The target is a translation elongation factor KOW-like domain-containing protein from Oceanospirillaceae.

Target sequence: MKVTSHVQREQGEWILHTVMVEGCDVPFKFKRKGKYQSLKGARVNMTYYSGQEVVAGMNFEVMKVVRIKRG

Starting nanobody, numbered sequentially along the chain: QVQLQESGGGLVQAGGSLRLSCAVSGITIDDSPMYWYRQAPGKQRELVAIIYSASYTPYADSAKGRFTISRDNTKNTVYLQMDNLKPEDTAVYYCNAFSHTTDYWGQGTQVTVSS

Predicted starting complex, target first:
């Protein structure tokens, strides 16, 4: 999967990562303790499942990432 | 330097429409999610709309069916079309962007809806 966008937002003690990929409109999201070098333009392998995110009363579909690796 | 400049706010009667613009410089927005927030007096800033792609634009319940977020990548600009405005939509509206790890905010544009 080719990454077209990678944003990293501080959320308390966590970093919320949002990854957009070619051919998919739904965002891929995961939390880590640290920031990454941007994955934009890289190919990645992900293990994920469909889920819901609630932000300020907004409920929408996201892909919840369990594991992500370059490659 | 990265700058976000909102415009298009103003005073409008209930039932009216406004189109907000967020002109972005210093970064390219075509790869990144973009956000509109608003803050009414005495309230916390709340998320109104997100654009992840042209086909995926979630809205707050208060905005669904009335507001439309869009972007024009050739102008590096994000829009918020607001229709059927209500007095409770009165707030300062802010656009928000990320580039890599940095959170950028505009200075806001005032929207006032009179009854």
């Amino acid at each position: 999967m080719k990454v077209t966008s990678h944003v990293q937002r501080e959320q308390g003690e966590w970093i919320l990562h949002t990854v957009m990929v070619e051919g998919c409109d739904v965002p891929f999201k995961f939390k880590r303790k640290g920031k990454y070098q941007s994955l934009k333009g890289a190919r990645v392998n992900m293990t994920y499942y469909s889920g819901q995110e609630v932000v300020a009363g907004m409920n929408f579909e996201v892909m919840k990432v369990v594991r992500i690796k370059r490659g | 330097q990265v700058q976000l400049q909102e415009s298009g706010g103003g005073l409008v009667q209930a039932g009216g429409s406004l189109r907000l613009s967020c002109a972005v410089s210093g970064i390219t927005i075509d790869d990144s999610p973009m956000y509109w927030y608003r803050q009414a007096p005495g309230k916390q800033r709340e998320l109104v709309a997100i654009i992840y792609s042209a086909s995926y634009t979630p809205y707050a319940d208060s905005a669904k069916g009335r507001f439309t977020i869009s972007r024009d990548n050739t102008k590096n600009t994000v829009y918020l079309q607001m229709d059927n405005l209500k007095p409770e939509d009165t707030a300062v509206y802010y656009c928000n962007a990320f580039s890599h790890t940095t959170d950028y905010w505009g200075q806001g544009t005032q929207v006032t809806v009179s009854s």

Every structure here is computed, and every statement about binding is inferred from those models rather than measured.

## Design 1: T101->I

The binder's T101, in CDR3, rests against target Q8 and K35. Isoleucine leaves predicted binding about level, so the starting nanobody remains the incumbent. I101 touches the same residues, and these polar neighbours probably offer little reward for extra hydrophobic surface.

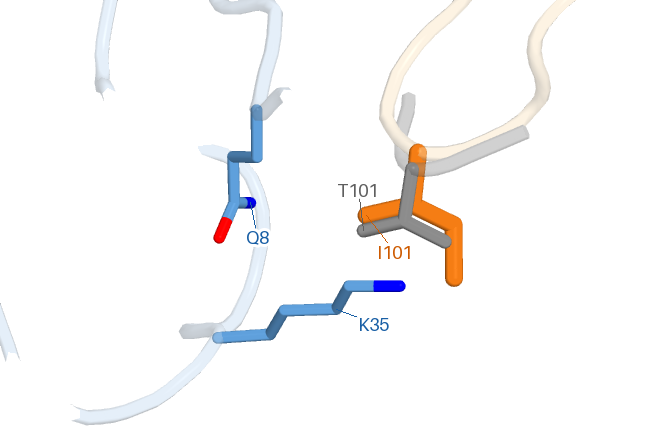
T101->I beside target Q8 and K35, with the old side chain gray, the new one orange and target residues blue. Only one of the repeated predictions is pictured each time, with dashes for its possible hydrogen bonds; the text follows the consensus of the predictions, so the two can differ.

## Design 2: Y52->I

In CDR2, Y52 lies against target M20, P27 and F60 and hydrogen bonds to K29. Substituting isoleucine brings a large predicted loss. The nanobody can no longer be placed reliably, which suggests that a short, branched side chain cannot cover this patch as a flat ring does.

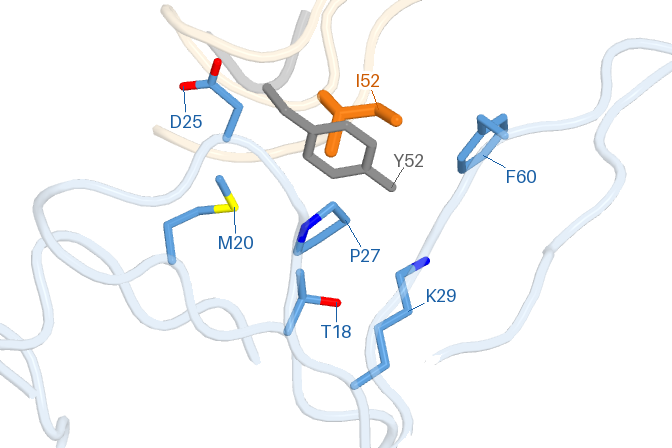
Y52->I among target M20, P27, K29 and F60.

## Design 3: A54->S and F98->L

A54 in CDR2 has no consistent target contact, while F98 in CDR3 leans on target V7 and R9. Together the substitutions give a predicted gain, and both enter the incumbent.

L98 keeps the same partners and S54 still has none. Elsewhere, binder S32 replaces D31 in hydrogen bonding to target S5, binder S53 settles against target D25, and binder H100 adds a hydrogen bond to target Q8. The loops may sit better, but neither substitution can take sole credit.

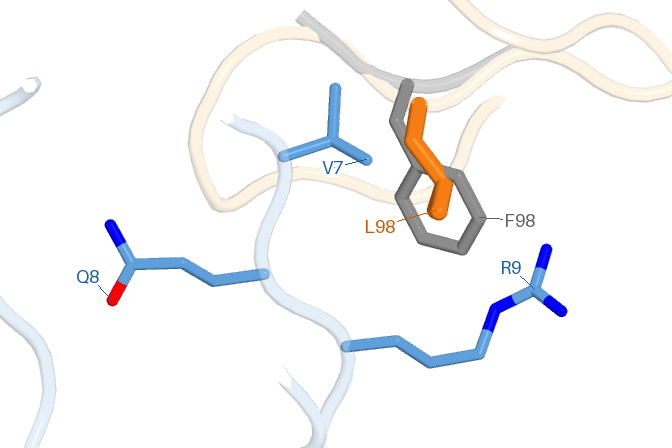
F98->L next to target V7, Q8 and R9.

## Design 4: D31->H and Y52->S

D31 in CDR1 now touches target T4, and Y52 contacts target M20, P27, K29 and F60. The result is a large predicted loss, with no dependable model of the complex. Serine probably leaves the ring's space empty, although the histidine may also contribute.

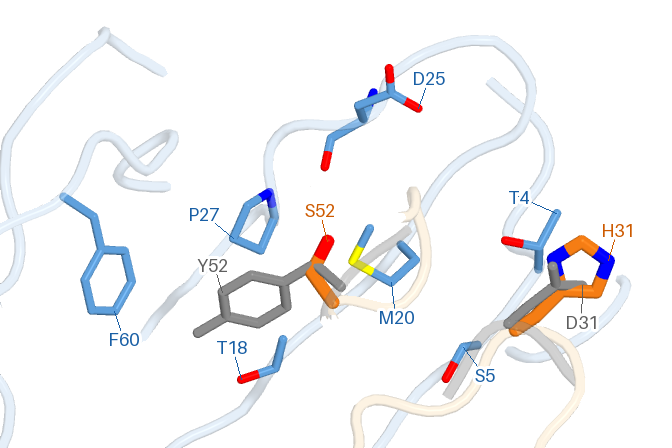
Y52->S and D31->H laid onto the earlier design's pose, near target T4, S5, M20, P27 and F60.

## Design 5: S32->T and Y52->Q

This design changes S32, the CDR1 hydrogen-bond partner of target S5, along with Y52 on its largely nonpolar patch. A large predicted loss follows, and the binding orientation is uncertain. Glutamine can hydrogen bond but lacks an aromatic face, a plausible cause that cannot be separated from the threonine's effect.

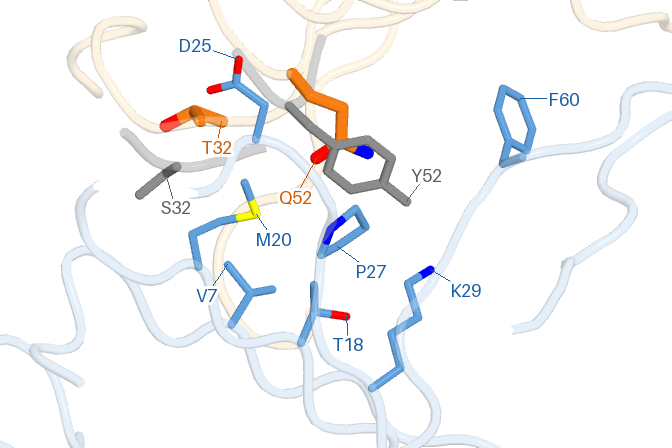
Y52->Q and S32->T with target V7, M20, P27, K29 and F60.

## Design 6: L98->E

The binder's L98 sits against target V7 and R9. Glutamate produces a predicted gain and is carried forward.

E98 takes different partners, hydrogen bonding to target T18 and forming a salt bridge with target K29, so charge complementarity is a likely benefit. Binder D31 also pairs with target K40, binder L47 makes a backbone hydrogen bond with target A56, and binder S55 meets target D25. The hydrogen bonds from binder S32 and S53 disappear.

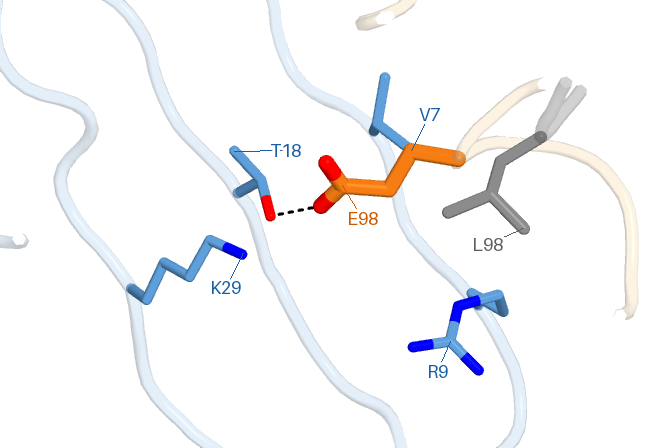
L98->E near target V7, R9, T18 and K29, with the old binder laid onto the new pose.

## Design 7: Y52->F and T101->S

Y52 still hydrogen bonds to target K29 from its nonpolar seat, whereas T101 now has no steady partner. The pair registers a predicted loss and is dropped.

F52 retains target M20, P27 and F60 but loses K29, and S101 only grazes target E10. The salt bridge from binder D31 to target K40 also goes. The missing hydroxyl could explain the loss, though this design does not isolate it.

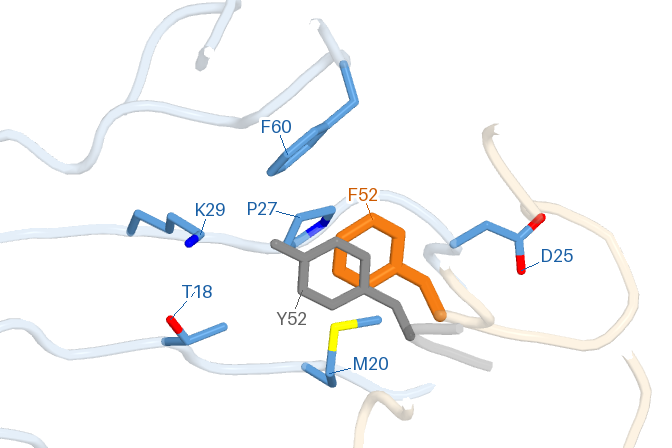
Y52->F facing target M20, P27, K29 and F60.

## Design 8: H100->G and T101->S

These CDR3 neighbours do little directly in the incumbent: H100 skims target R9, and T101 has no regular contact. Replacing them nevertheless causes a large predicted loss.

G100 makes a backbone hydrogen bond with target Q8, and S101 brushes target Q8 and K35. However, binder Y52 and E98 lose their hydrogen bonds to target K29 and T18, respectively. Glycine may loosen the loop, with consequences beyond the substituted positions.

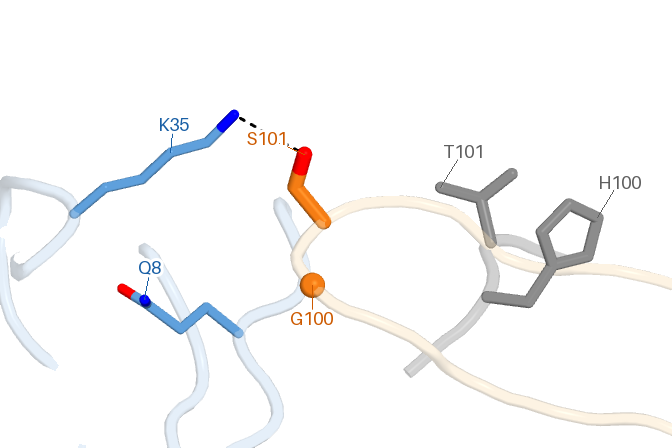
H100->G and T101->S by target Q8 and K35, with the old binder laid onto the new pose.

## Design 9: S55->G and T101->S

S55 in CDR2 touches target D25, while T101 remains unengaged. This combination becomes the incumbent with a predicted gain.

Neither new residue holds a steady contact. Instead, binder S54 now lies against target D25 and hydrogen bonds to its backbone, and binder D31 meets target S5. Glycine perhaps lets the CDR2 turn bring S54 into place, but the serine at 101 could share the credit.

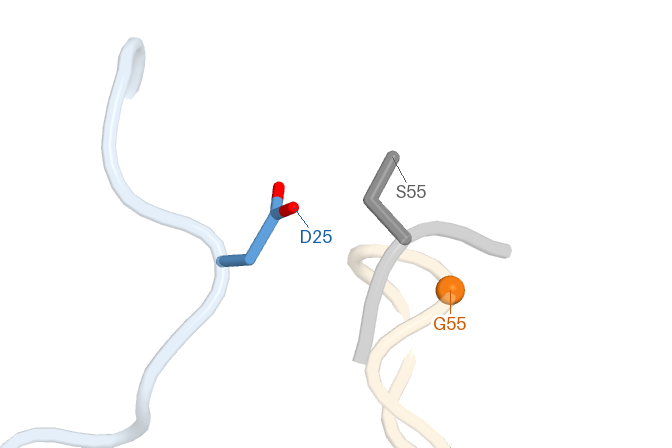
S55->G alongside target D25.

## Design 10: D31->E and Y56->D

D31 touches target S5 and forms a salt bridge with K40. Y56, in CDR2, lies along target D25, V26 and P27 and hydrogen bonds to the backbone of E61. The predicted loss is large, and no convincing complex emerges. Aspartate removes the ring and would put negative charge near target D25 and E61, a likely problem, although lengthening residue 31 may matter too.

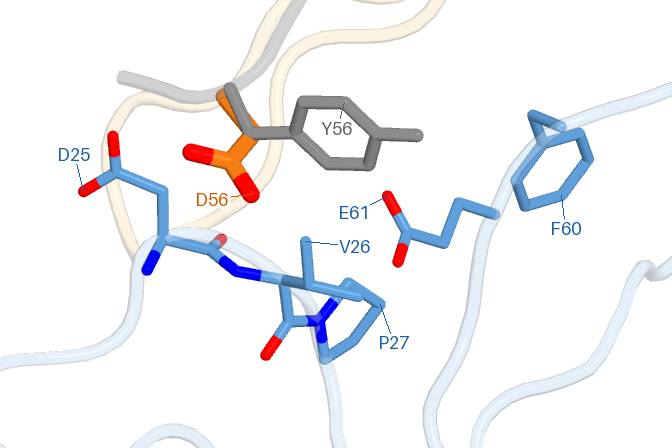
Y56->D laid onto the earlier design's pose, near target D25, V26, P27 and E61.

## Design 11: Y56->F

Here Y56 gives up only its hydroxyl, the group suited to bonding with the backbone of target E61. That is enough for a predicted loss. F56 stays against target D25 and V26 but loses both the hydrogen bond and the P27 contact, suggesting that the hydroxyl also positions the ring.

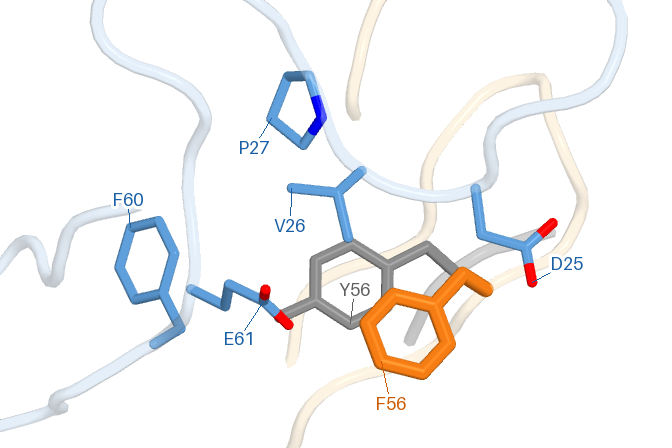
Y56->F with target D25, V26, P27 and E61.

## Design 12: I50->F

At the start of CDR2, I50 nestles against target M58 and F60. Phenylalanine leads to a large predicted loss. There is no reliable arrangement to inspect, but the ring is probably too bulky for this hydrophobic space.

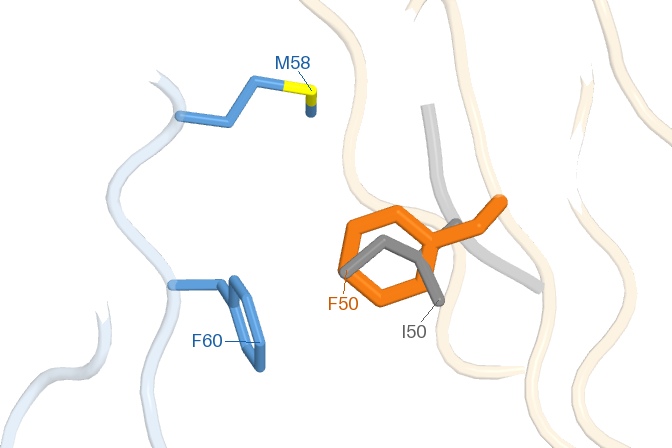
I50->F against target M58 and F60.

## Design 13: E98->T

In the incumbent, E98 hydrogen bonds to target T18. Predicted binding is essentially unchanged with threonine, so glutamate stays. T98 contacts target V7 and R9 instead, and binder S101 adds a hydrogen bond to the backbone of target Q8. One set of interactions appears to compensate for the other.

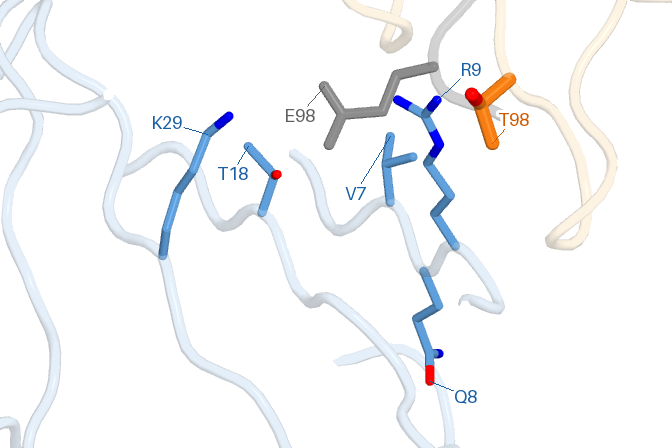
E98->T among target V7, Q8, R9 and T18.

## Design 14: Y52->F

Y52 now rests on target M20 and P27 without a steady hydrogen bond to K29. Phenylalanine alone yields neither a predicted gain nor a loss, and the incumbent keeps tyrosine. F52 covers target M20, P27 and F60, so the ring seems sufficient here. The contrast with design 7 may arise because the hydroxyl had a partner then.

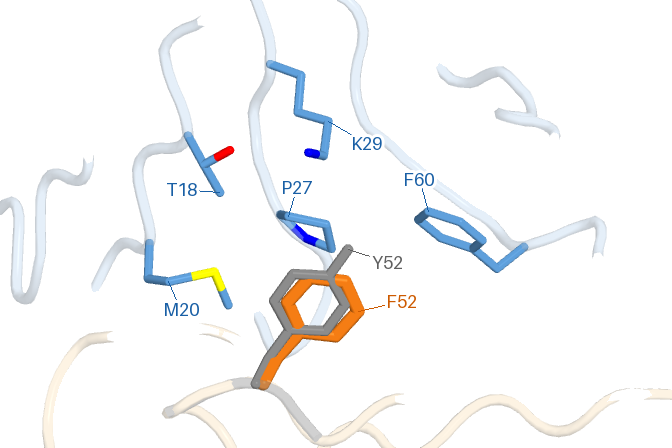
Y52->F over target M20, P27 and F60.

## Design 15: E98->L

This substitution trades E98 and its hydrogen bond to target T18 for the earlier leucine. It delivers a predicted gain and a new incumbent.

L98 returns to target V7 and R9. Binder P33 now also touches V7, while binder Y35 lies against R9 and hydrogen bonds to it. The opposite substitution was favored in design 6, so the preference evidently depends on context. The intervening changes at 55 and 101 may let leucine support a closer fit on this strand.

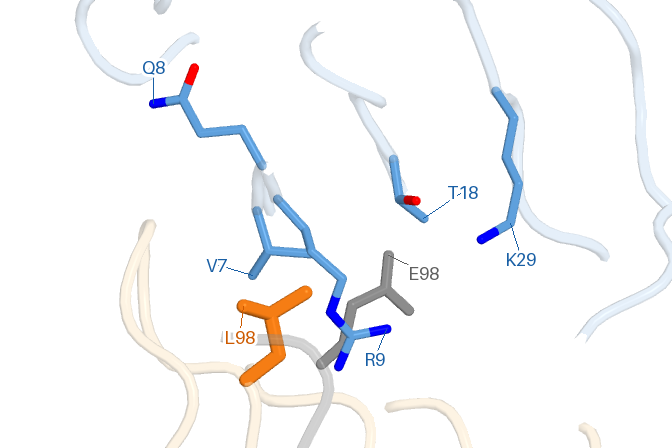
E98->L near target V7, R9, T18 and K29.

## Design 16: Y52->L and H100->Y

Y52 covers target M20, P27 and F60, and H100 pairs backbone to backbone with target Q8. Changing both incurs a large predicted loss.

Y100 keeps that bond, touches target S38, and adds hydrogen bonds to target Q8 and the backbone of target Y36. But L52 misses target F60, and binder Y35 lets go of target R9. The added contacts probably cannot offset losing the ring at 52, though Y100 is untested alone.

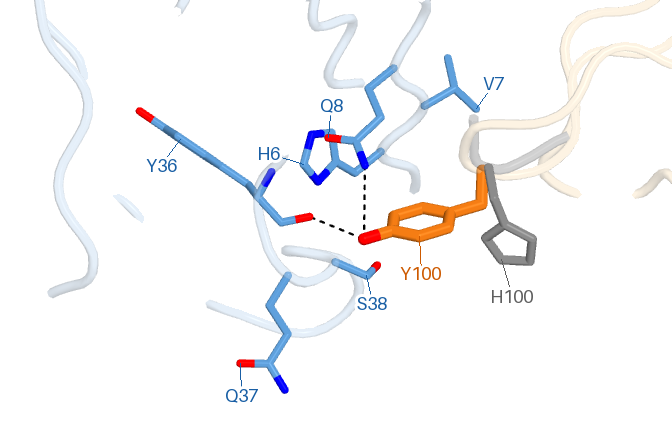
H100->Y beside target Q8, Y36 and S38.

## Design 17: S54->L and Y59->G

Within CDR2, S54 hydrogen bonds to the backbone of target D25, while Y59 only brushes target M58. The design is set aside with a large predicted loss.

L54 touches target M20 and D25 but lacks the hydrogen bond. Binder L47 loses its bond to target A56, and binder I50 and Y52 lose target M58 and F60, respectively. Leucine's bulk could displace the loop, or glycine could weaken its supporting strand.

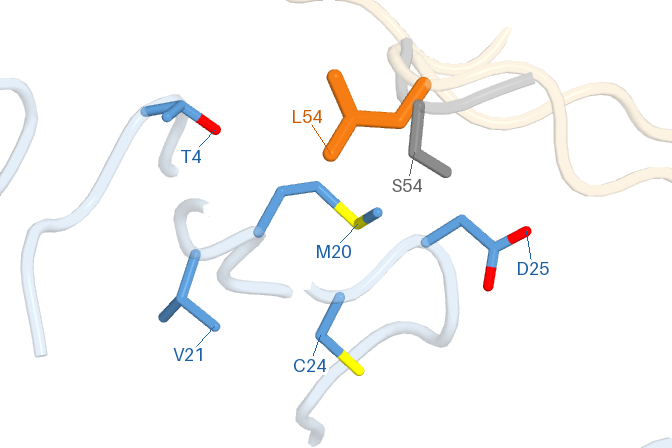
S54->L near target M20, C24 and D25.

## Design 18: N96->R

N96, at the base of CDR3, hydrogen bonds to target R9. With arginine comes a predicted loss, and the incumbent stands. R96 puts a positive charge close to R9, and binder Y35 loses its contacts with that same residue. Repulsion and crowding are the likely causes.

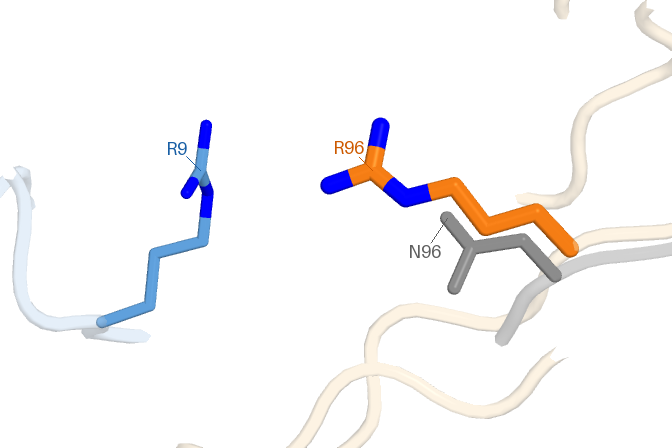
N96->R next to target R9.

## What the target favors

Design 15 is the best overall. It carries A54->S, S55->G, F98->L and T101->S, and shows a large predicted gain over the start with a confidently modelled interface.

Final sequence: QVQLQESGGGLVQAGGSLRLSCAVSGITIDDSPMYWYRQAPGKQRELVAIIYSSGYTPYADSAKGRFTISRDNTKNTVYLQMDNLKPEDTAVYYCNALSHSTDYWGQGTQVTVSS

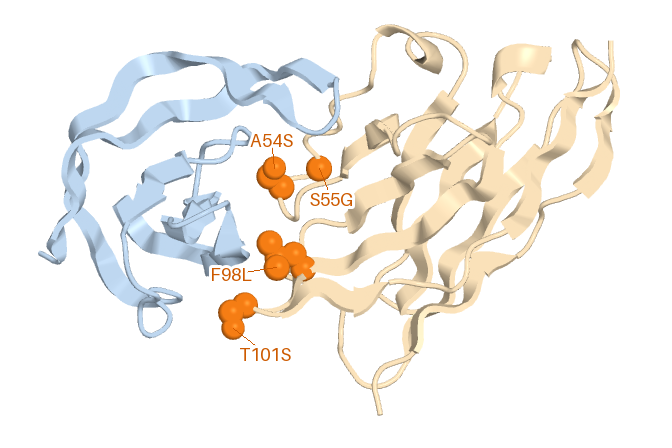
The final complex, with the target pale blue, the binder pale orange and side chains that differ from the start as orange spheres.

The predictions favor a closely fitted hydrophobic surface centred on CDR2. Binder position 52 needs an aromatic ring over target M20, P27 and F60, and every design without one fares much worse. Position 56 prefers tyrosine, which reaches the backbone of target E61. Binder L47, I50, P58 and A60 cover the target's V55, M58 and F60, with isoleucine much preferred to phenylalanine at 50. Small residues at 54 and 55 appear to suit the turn beside target D25.

Around target R9, the models favor polar and acidic partners, namely binder Y35, N96 and D103. Position 98 accepts several chemistries, with leucine against target V7 and R9 preferred in the final setting. Binder D31 supplies a charge for target K40, and the backbone of binder H100 pairs with target Q8, while 101 is comparatively tolerant.

The predictions argue against removing either ring at 52 or 56, adding bulk at 50, or placing positive charge beside target R9. Glycine at binder 59 or 100 and leucine at 54 also deserve caution, although each appears only alongside another substitution.